# Meeting a Charged Edge and a Greasy Patch on a DJ-1/PfpI Domain

## The chemical problem

The target is a DJ-1/PfpI domain-containing protein from Archaea, possibly one domain of a longer chain. Its site asks two things of a binder at once: nonpolar and aromatic side chains need greasy partners, while nearby lysine, arginine, serine and glutamate residues need matched charges and hydrogen bonds. The binder is a 65-residue minibinder. Every structure here is computed, and so is every outcome: a statement about binding is a model's prediction, not a measurement, and whether any of these designs really binds is unknown.

Target sequence: MRMLIFLPPVDFREESLSTLKLFFDRWGIGYSTTSYTKSECRGKHGASVKPDVHTANVDVHDYDGIVFLDGDGVDTSRLYEFRPLLDLAMVFDNAGKQIWAIGNAVKIVARANIIKGKELSMPKNEETLRLVRLFHGEPSPSSYKISGNLVTISSGPAIESSIDSILSDLNIK

Starting binder sequence: MTKYNLYAFHPPEDDPEFGFGKLEYDPETGLYEKEVFLTEEEAEELKKYAKEKGYLHYDELEESN

A model of the two together, with the target as the first chain:
Amino acid sequence: MRMLIFLPPVDFREESLSTLKLFFDRWGIGYSTTSYTKSECRGKHGASVKPDVHTANVDVHDYDGIVFLDGDGVDTSRLYEFRPLLDLAMVFDNAGKQIWAIGNAVKIVARANIIKGKELSMPKNEETLRLVRLFHGEPSPSSYKISGNLVTISSGPAIESSIDSILSDLNIK
Amino acid sequence: MTKYNLYAFHPPEDDPEFGFGKLEYDPETGLYEKEVFLTEEEAEELKKYAKEKGYLHYDELEESN
Repeated sequence: MRMLIFLPPVDFREESLSTLKLFFDRWGIGYSTTSYTKSECRGKHGASVKPDVHTANVDVHDYDGIVFLDGDGVDTSRLYEFRPLLDLAMVFDNAGKQIWAIGNAVKIVARANIIKGKELSMPKNEETLRLVRLFHGEPSPSSYKISGNLVTISSGPAIESSIDSILSDLNIK
Repeated sequence: MTKYNLYAFHPPEDDPEFGFGKLEYDPETGLYEKEVFLTEEEAEELKKYAKEKGYLHYDELEESN
């Protein structure tokens, strides 16, 4: 199994990335990072990560799923209004691939119009709730939710307490 | 001088003080981009501008093609 992790170019949540890498390593899950930078992404606290592939060059057939990582950069760059990124989410969904959204990155999958009729976990704020409802998703109070190929985690801090259960429920060993 | 790629996810409107030239739409990426060569002082001004405005991003490029 190989997952693609999308990083906001700036202000991605460093702890979320570190936690994902740690647990993916424990479960034997391969991963690559992607972003729109030609050199390095910068995390909220100054970490520098060079993406393995530029997002415009992603081939969906190389991966079993995509993770949209959280961070202030999702909002400050309005990534949920960048159509090529929304189209990428739709391409992964159309291929029946795993789609994970963490925290405020839920807005990306909502605007990609791939959440209709699905329960999802999300940050508890008015903007996100309005968007999820506008695109006919069903908000859940739980810290994570699995709805077919869509996996949502309510916030970056919720990853550590959720990810073993998620991977077990997806029958990954 | 150092080479930078400047880019934005959205059309850079309403900014008559953007002094590094006009970003051009790239249909292969969907971004608005421009490569520029900057002195250290110009690069520091770019970084301050980008942090203050939020819409503009930059990549320091190691090599040009």

In this starting design, the first baseline, binder F9 and L31 cover the greasy patch around target Y36 and F82. Binder N5, Y7, E33, D59, E60 and L61 gather around target T37, K38 and S39. Binder H10 and H57 reach target S77, and T29 rests against target A56.

## The polar edge on strand 4

The first mutant combines D to Y at position 59 with E to S at position 60. For this pair, we would expect binding to be far weaker than the baseline's. In the baseline, D59 hydrogen-bonds to the backbone of target K38 and S39 and to the S39 side chain, while E60 bonds to S39 through its own backbone. The mutant has no reliably predicted placement, so its new contacts cannot be read. Losing the negative charge of D59 beside K38 may contribute.

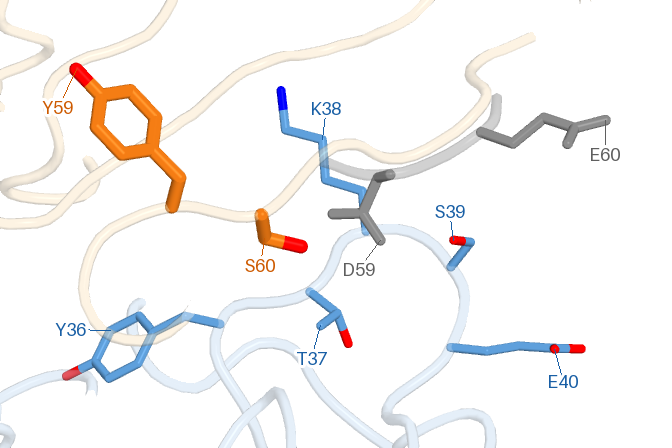
Binder D to Y at position 59 and E to S at position 60, modelled on the earlier design's pose near target Y36, T37, K38, S39 and E40, with old side chains gray, new ones orange and target residues blue. Throughout, dashed lines are the polar contacts of just the one model drawn; the discussion ignores those that don't recur across predictions.

## The greasy patch under F9 and L31

The next mutant carries F to L at position 9 and L to F at position 31. Its predicted affinity stands far below that of the baseline. F9, in a loop, lies against target P9, Y36, S77, L79 and F82; L31, on strand 3, shares Y36 and F82. Both replacements are hydrophobic, so polarity cannot explain the fall. The loss of an aromatic ring at position 9 may matter, but the model gives no dependable pose to test this.

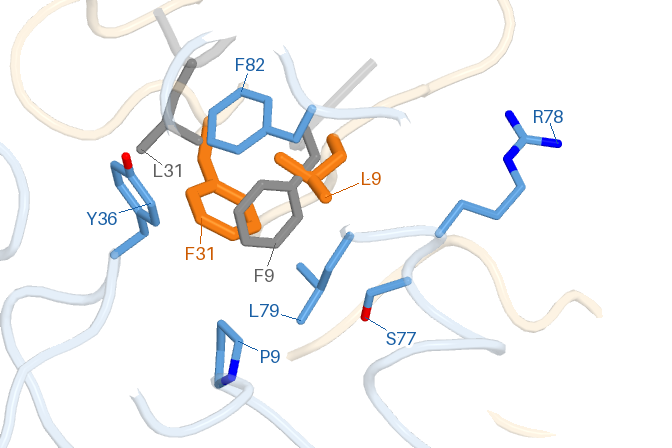
Binder F to L at position 9 and L to F at position 31, with target P9, Y36, S77, R78, L79 and F82.

Another mutant joins L to Y at position 31 with E to D at position 60. With the baseline as reference, the binder's predicted affinity for the target decreases sharply. L31 had covered Y36 and F82, and the backbone of E60 had bonded to S39. Aspartate keeps the negative charge at position 60, so charge loss there cannot be the reason. The binding pose is again uncertain, and the contacts do not settle which mutation is responsible.

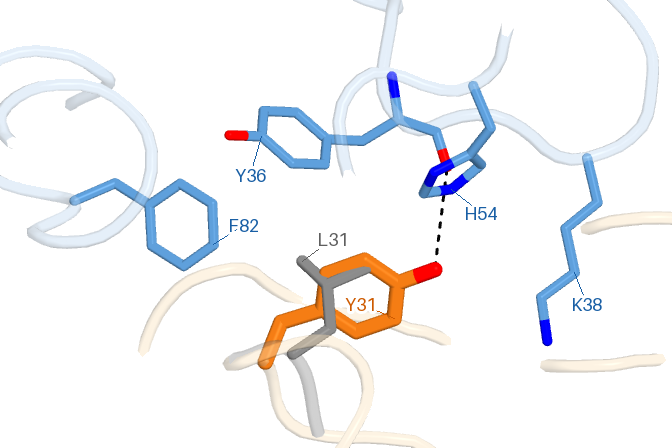
Binder L to Y at position 31, with target Y36, K38, H54 and F82.

F to L at position 9 returns, now with L to N at position 31. When it comes to this pair, predicted binding to the target gets much worse. The baseline again has F9 and L31 together on Y36 and F82. Asparagine brings a polar group to this greasy surface, a plausible handicap, though the unsettled pose leaves the two mutations inseparable.

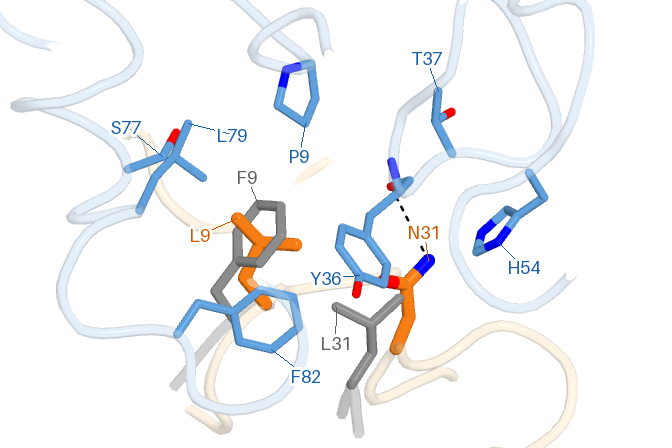
Binder F to L at position 9 and L to N at position 31, with target P9, Y36, T37, H54, S77, L79 and F82.

## Strand 1 and the surroundings of K38

On strand 1, one mutant makes N to H at position 5 and Y to F at position 7. The reading here is a probable gain in predicted affinity, and both mutations enter the baseline. H5 keeps the contact with target K38 that N5 had. F7 keeps T37 and adds P9, while the unchanged T29 now also touches target H54. Removing tyrosine's hydroxyl may suit the nonpolar surface of P9, although the share of each mutation is unknown.

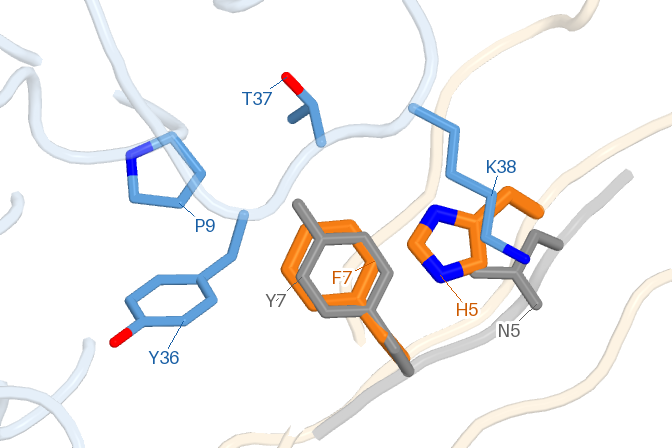
Binder Y to F at position 7 and N to H at position 5, with target P9, Y36, T37 and K38.

From this new baseline, a mutant takes H to W at position 5 and D to H at position 59. We would expect it to bind far more weakly than the baseline. H5 had rested on K38; D59 had touched T37, K38 and S39 and hydrogen-bonded to the backbone of K38. No trustworthy pose emerges for the replacements. As with tyrosine at position 59, histidine gives up aspartate's full negative charge near K38, a possible cause that tryptophan's presence leaves unproven.

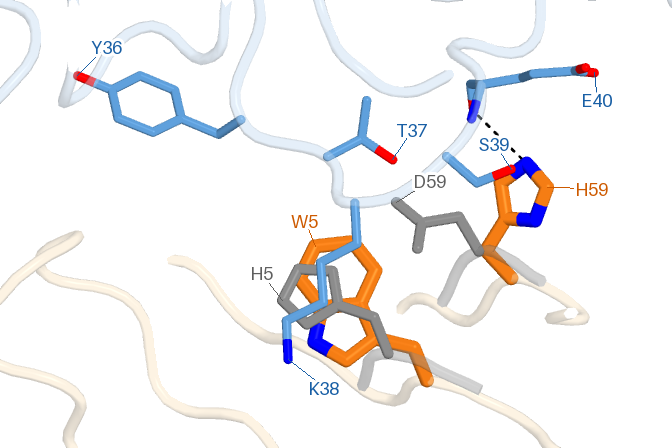
Binder D to H at position 59 and H to W at position 5, with target Y36, T37, K38, S39 and E40.

Next come E to K at position 33, on strand 3, and L to A at position 61, in a loop. Predicted affinity stands below that of the baseline, a plain loss rather than a collapse. E33 had only grazed K38, and L61 had covered it; neither replacement keeps a lasting contact. H5 also loses K38, F7 loses P9 and T29 loses H54, outweighing a new H57 contact with V10 and a D59 hydrogen bond to S39. A second lysine near K38 probably adds repulsion, while alanine offers less greasy surface.

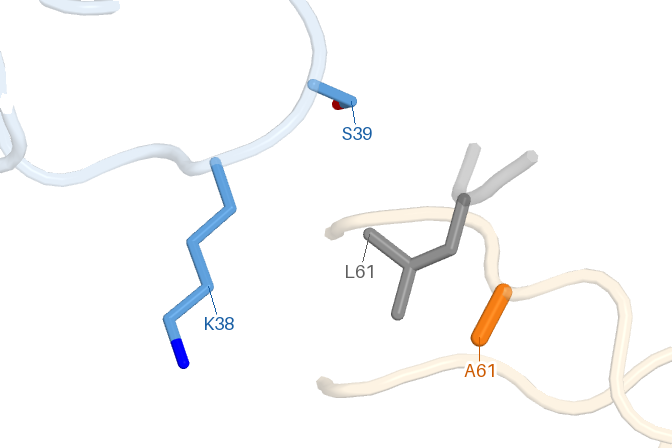
Binder L to A at position 61, with target K38 and S39.

## F9, H57 and their neighbours

A further mutant has F to M at position 9 and L to I at position 46. With the baseline as reference, its predicted affinity for the target decreases, plainly but not drastically. M9 still covers P9, Y36, L79 and F82 but loses S77. Position 46, on helix 1, has no lasting target contact before or after. Methionine is greasy but not aromatic, which may explain part of the loss.

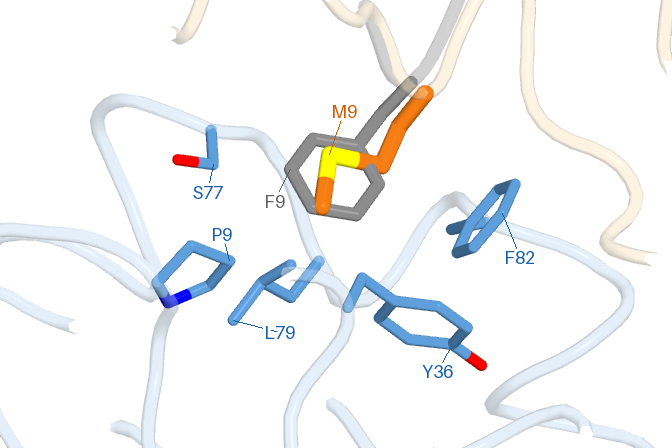
Binder F to M at position 9, with target P9, Y36, S77, L79 and F82.

F to L at position 9 is then paired with H to Y at position 57. As for this mutant, predicted binding to the target gets much worse. F9 had its full set of greasy neighbours, and H57, on strand 4, had a hydrogen bond to S77. The model cannot place either new side chain with confidence. Loss of the ring at position 9 remains a plausible contributor, but not an isolated one.

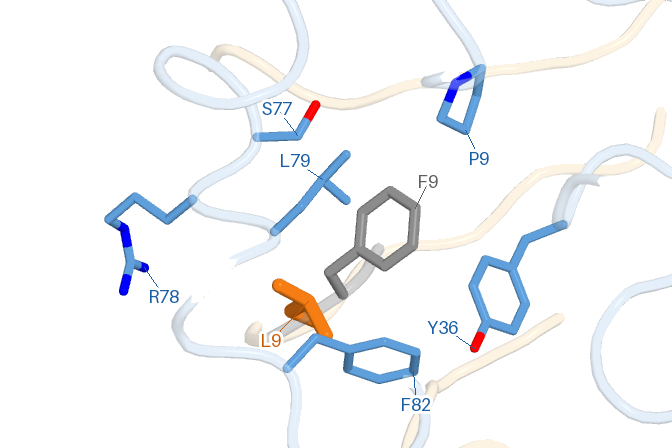
Binder F to L at position 9, modelled on the earlier design's pose with target P9, Y36, S77, R78, L79 and F82.

The next mutant brings F to L at position 7 and L to Y at position 61. The reading is a probable, large loss in predicted affinity. F7 had touched P9 and T37, and L61 had covered K38. Leucine keeps position 7 hydrophobic but removes its ring, which may weaken the fit. With no dependable pose, the effect of tyrosine at position 61 cannot be separated.

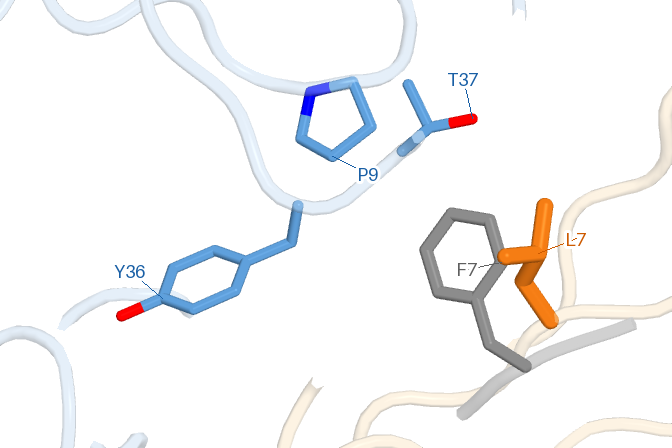
Binder F to L at position 7, with target P9, Y36 and T37.

T to F at position 29 comes together with H to N at position 57. We would expect this mutant to bind far more weakly than the baseline. T29, in a loop, had touched H54 and A56, while H57 had bonded to S77. The new arrangement is too uncertain to show whether phenylalanine is too bulky beside A56 or asparagine fails to replace histidine's bond.

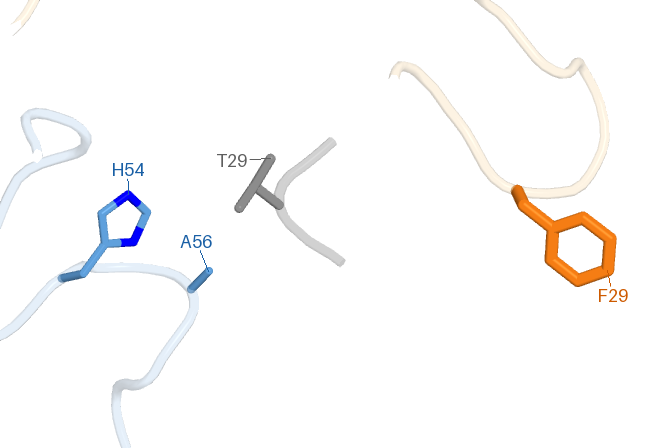
Binder T to F at position 29, modelled on the earlier design's pose with target H54 and A56.

Another mutant pairs F to L at position 9 with E to Q at position 35. Its predicted affinity stands far below that of the baseline. F9 had covered the greasy patch, and E35, on strand 3, had formed a salt bridge with K38. Glutamine is neutral and cannot form that salt bridge, so both a lost charge and a lost ring may contribute. The pose is not firm enough to divide the blame.

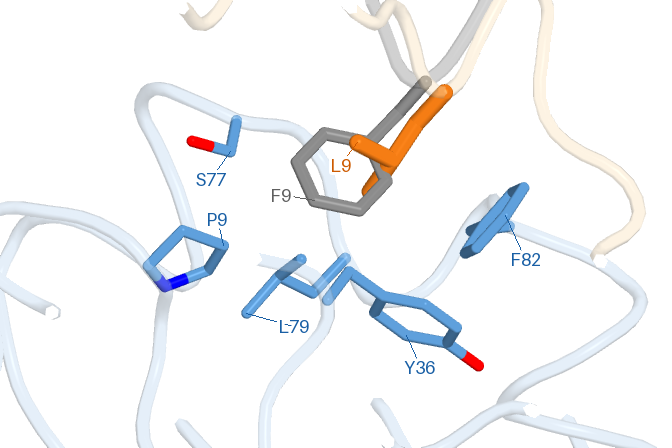
Binder F to L at position 9, with target P9, Y36, S77, L79 and F82.

## The far end of strand 4 and the flanking loops

E to K at position 45 and H to V at position 57 are made together. With the baseline as reference, predicted affinity for the target increases, and both mutations are carried forward. V57 gives up the hydrogen bond to S77 for a light touch on P9 and V10. Neighbouring Y58 gains contact with R42 and a hydrogen bond to it from its own backbone. Valine's greasy side chain may suit P9 and V10; position 45 makes no lasting target contact, so its share is unexplained.

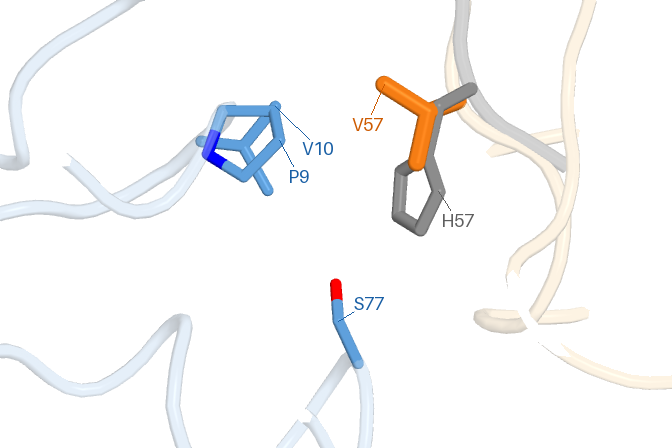
Binder H to V at position 57, with target P9, V10 and S77.

Against this newer baseline stands a mutant with P to K at position 11 and E to K at position 60. On this pair, predicted binding to the target gets much worse. P11, in a loop, had no lasting target contact; E60 had its backbone bond to S39. Lysine reverses the charge at position 60 near K38, a possible source of repulsion, but the pose is too uncertain to confirm it.

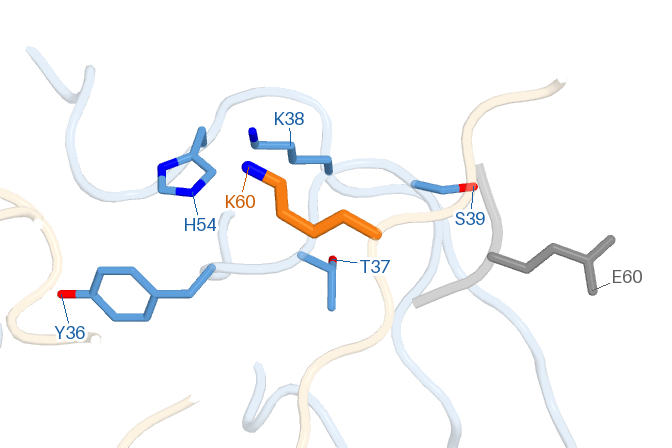
Binder E to K at position 60, modelled on the earlier design's pose with target Y36, T37, K38, S39 and H54.

The same E to K at position 60 is tried with G to I at position 19. The reading is again a probable, large loss in predicted affinity. Here the contacts can be followed: K60 no longer holds S39, H10 loses its bond to the S77 backbone, and D59 loses its bond to the S39 backbone. Position 19, in a loop, touches nothing lasting before or after. The reversed charge at position 60 may disturb this edge, though G19I is not excluded.

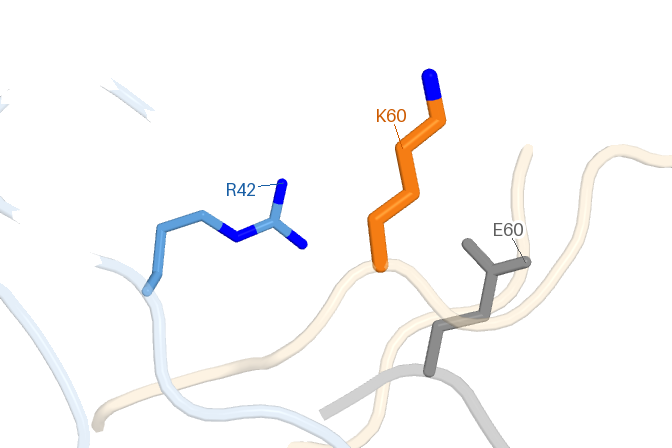
Binder E to K at position 60, with target R42.

T to N at position 29 is combined with E to M at position 35. We would expect binding to be far weaker than the baseline's. T29 had rested on A56, and E35 had its salt bridge with K38. Methionine, like glutamine, carries no charge to pair with K38, which may explain part of the loss. No reliable pose shows what asparagine does.

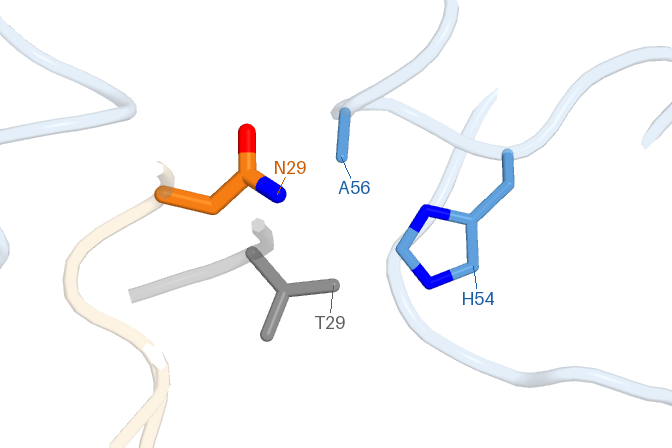
Binder T to N at position 29, modelled on the earlier design's pose with target H54 and A56.

The best design overall is therefore the baseline carrying H5, F7, K45 and V57. Its predicted binding is far stronger than the starting design's.

Final binder sequence: MTKYHLFAFHPPEDDPEFGFGKLEYDPETGLYEKEVFLTEEEAEKLKKYAKEKGYLVYDELEESN

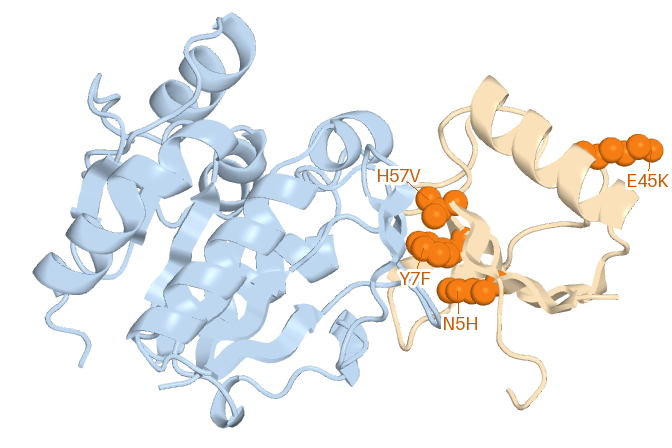
The whole final complex, with the target pale blue, the binder pale orange and the side chains that differ from the start shown as orange spheres.

## What this target wants from a binder

The predictions favor an aromatic, greasy side chain at position 9, against target P9, Y36, L79 and F82. Leucine there accompanies a large loss in every pairing, and methionine a smaller one. Leucine at position 31 is best kept: phenylalanine, tyrosine and asparagine all appear in failing pairs, though never alone. Phenylalanine at position 7 looks suitable beside P9 and T37.

Around K38, the predictions favor negative charge at positions 35 and 59, with D59 also bonding to the target's backbone. Position 60 holds S39 through its backbone, yet serine, aspartate and lysine there all accompany large losses, so glutamate is the safer choice even though the contacts do not fully explain why. Leucine at position 61 and histidine at position 5 also serve this edge. Added positive charge near K38 is best avoided.

Threonine at position 29 is worth keeping beside A56. At position 57, valine appears in a favorable pair, while tyrosine and asparagine do not. Because these mutations came in pairs, each preference is a guide for further design, not an isolated effect.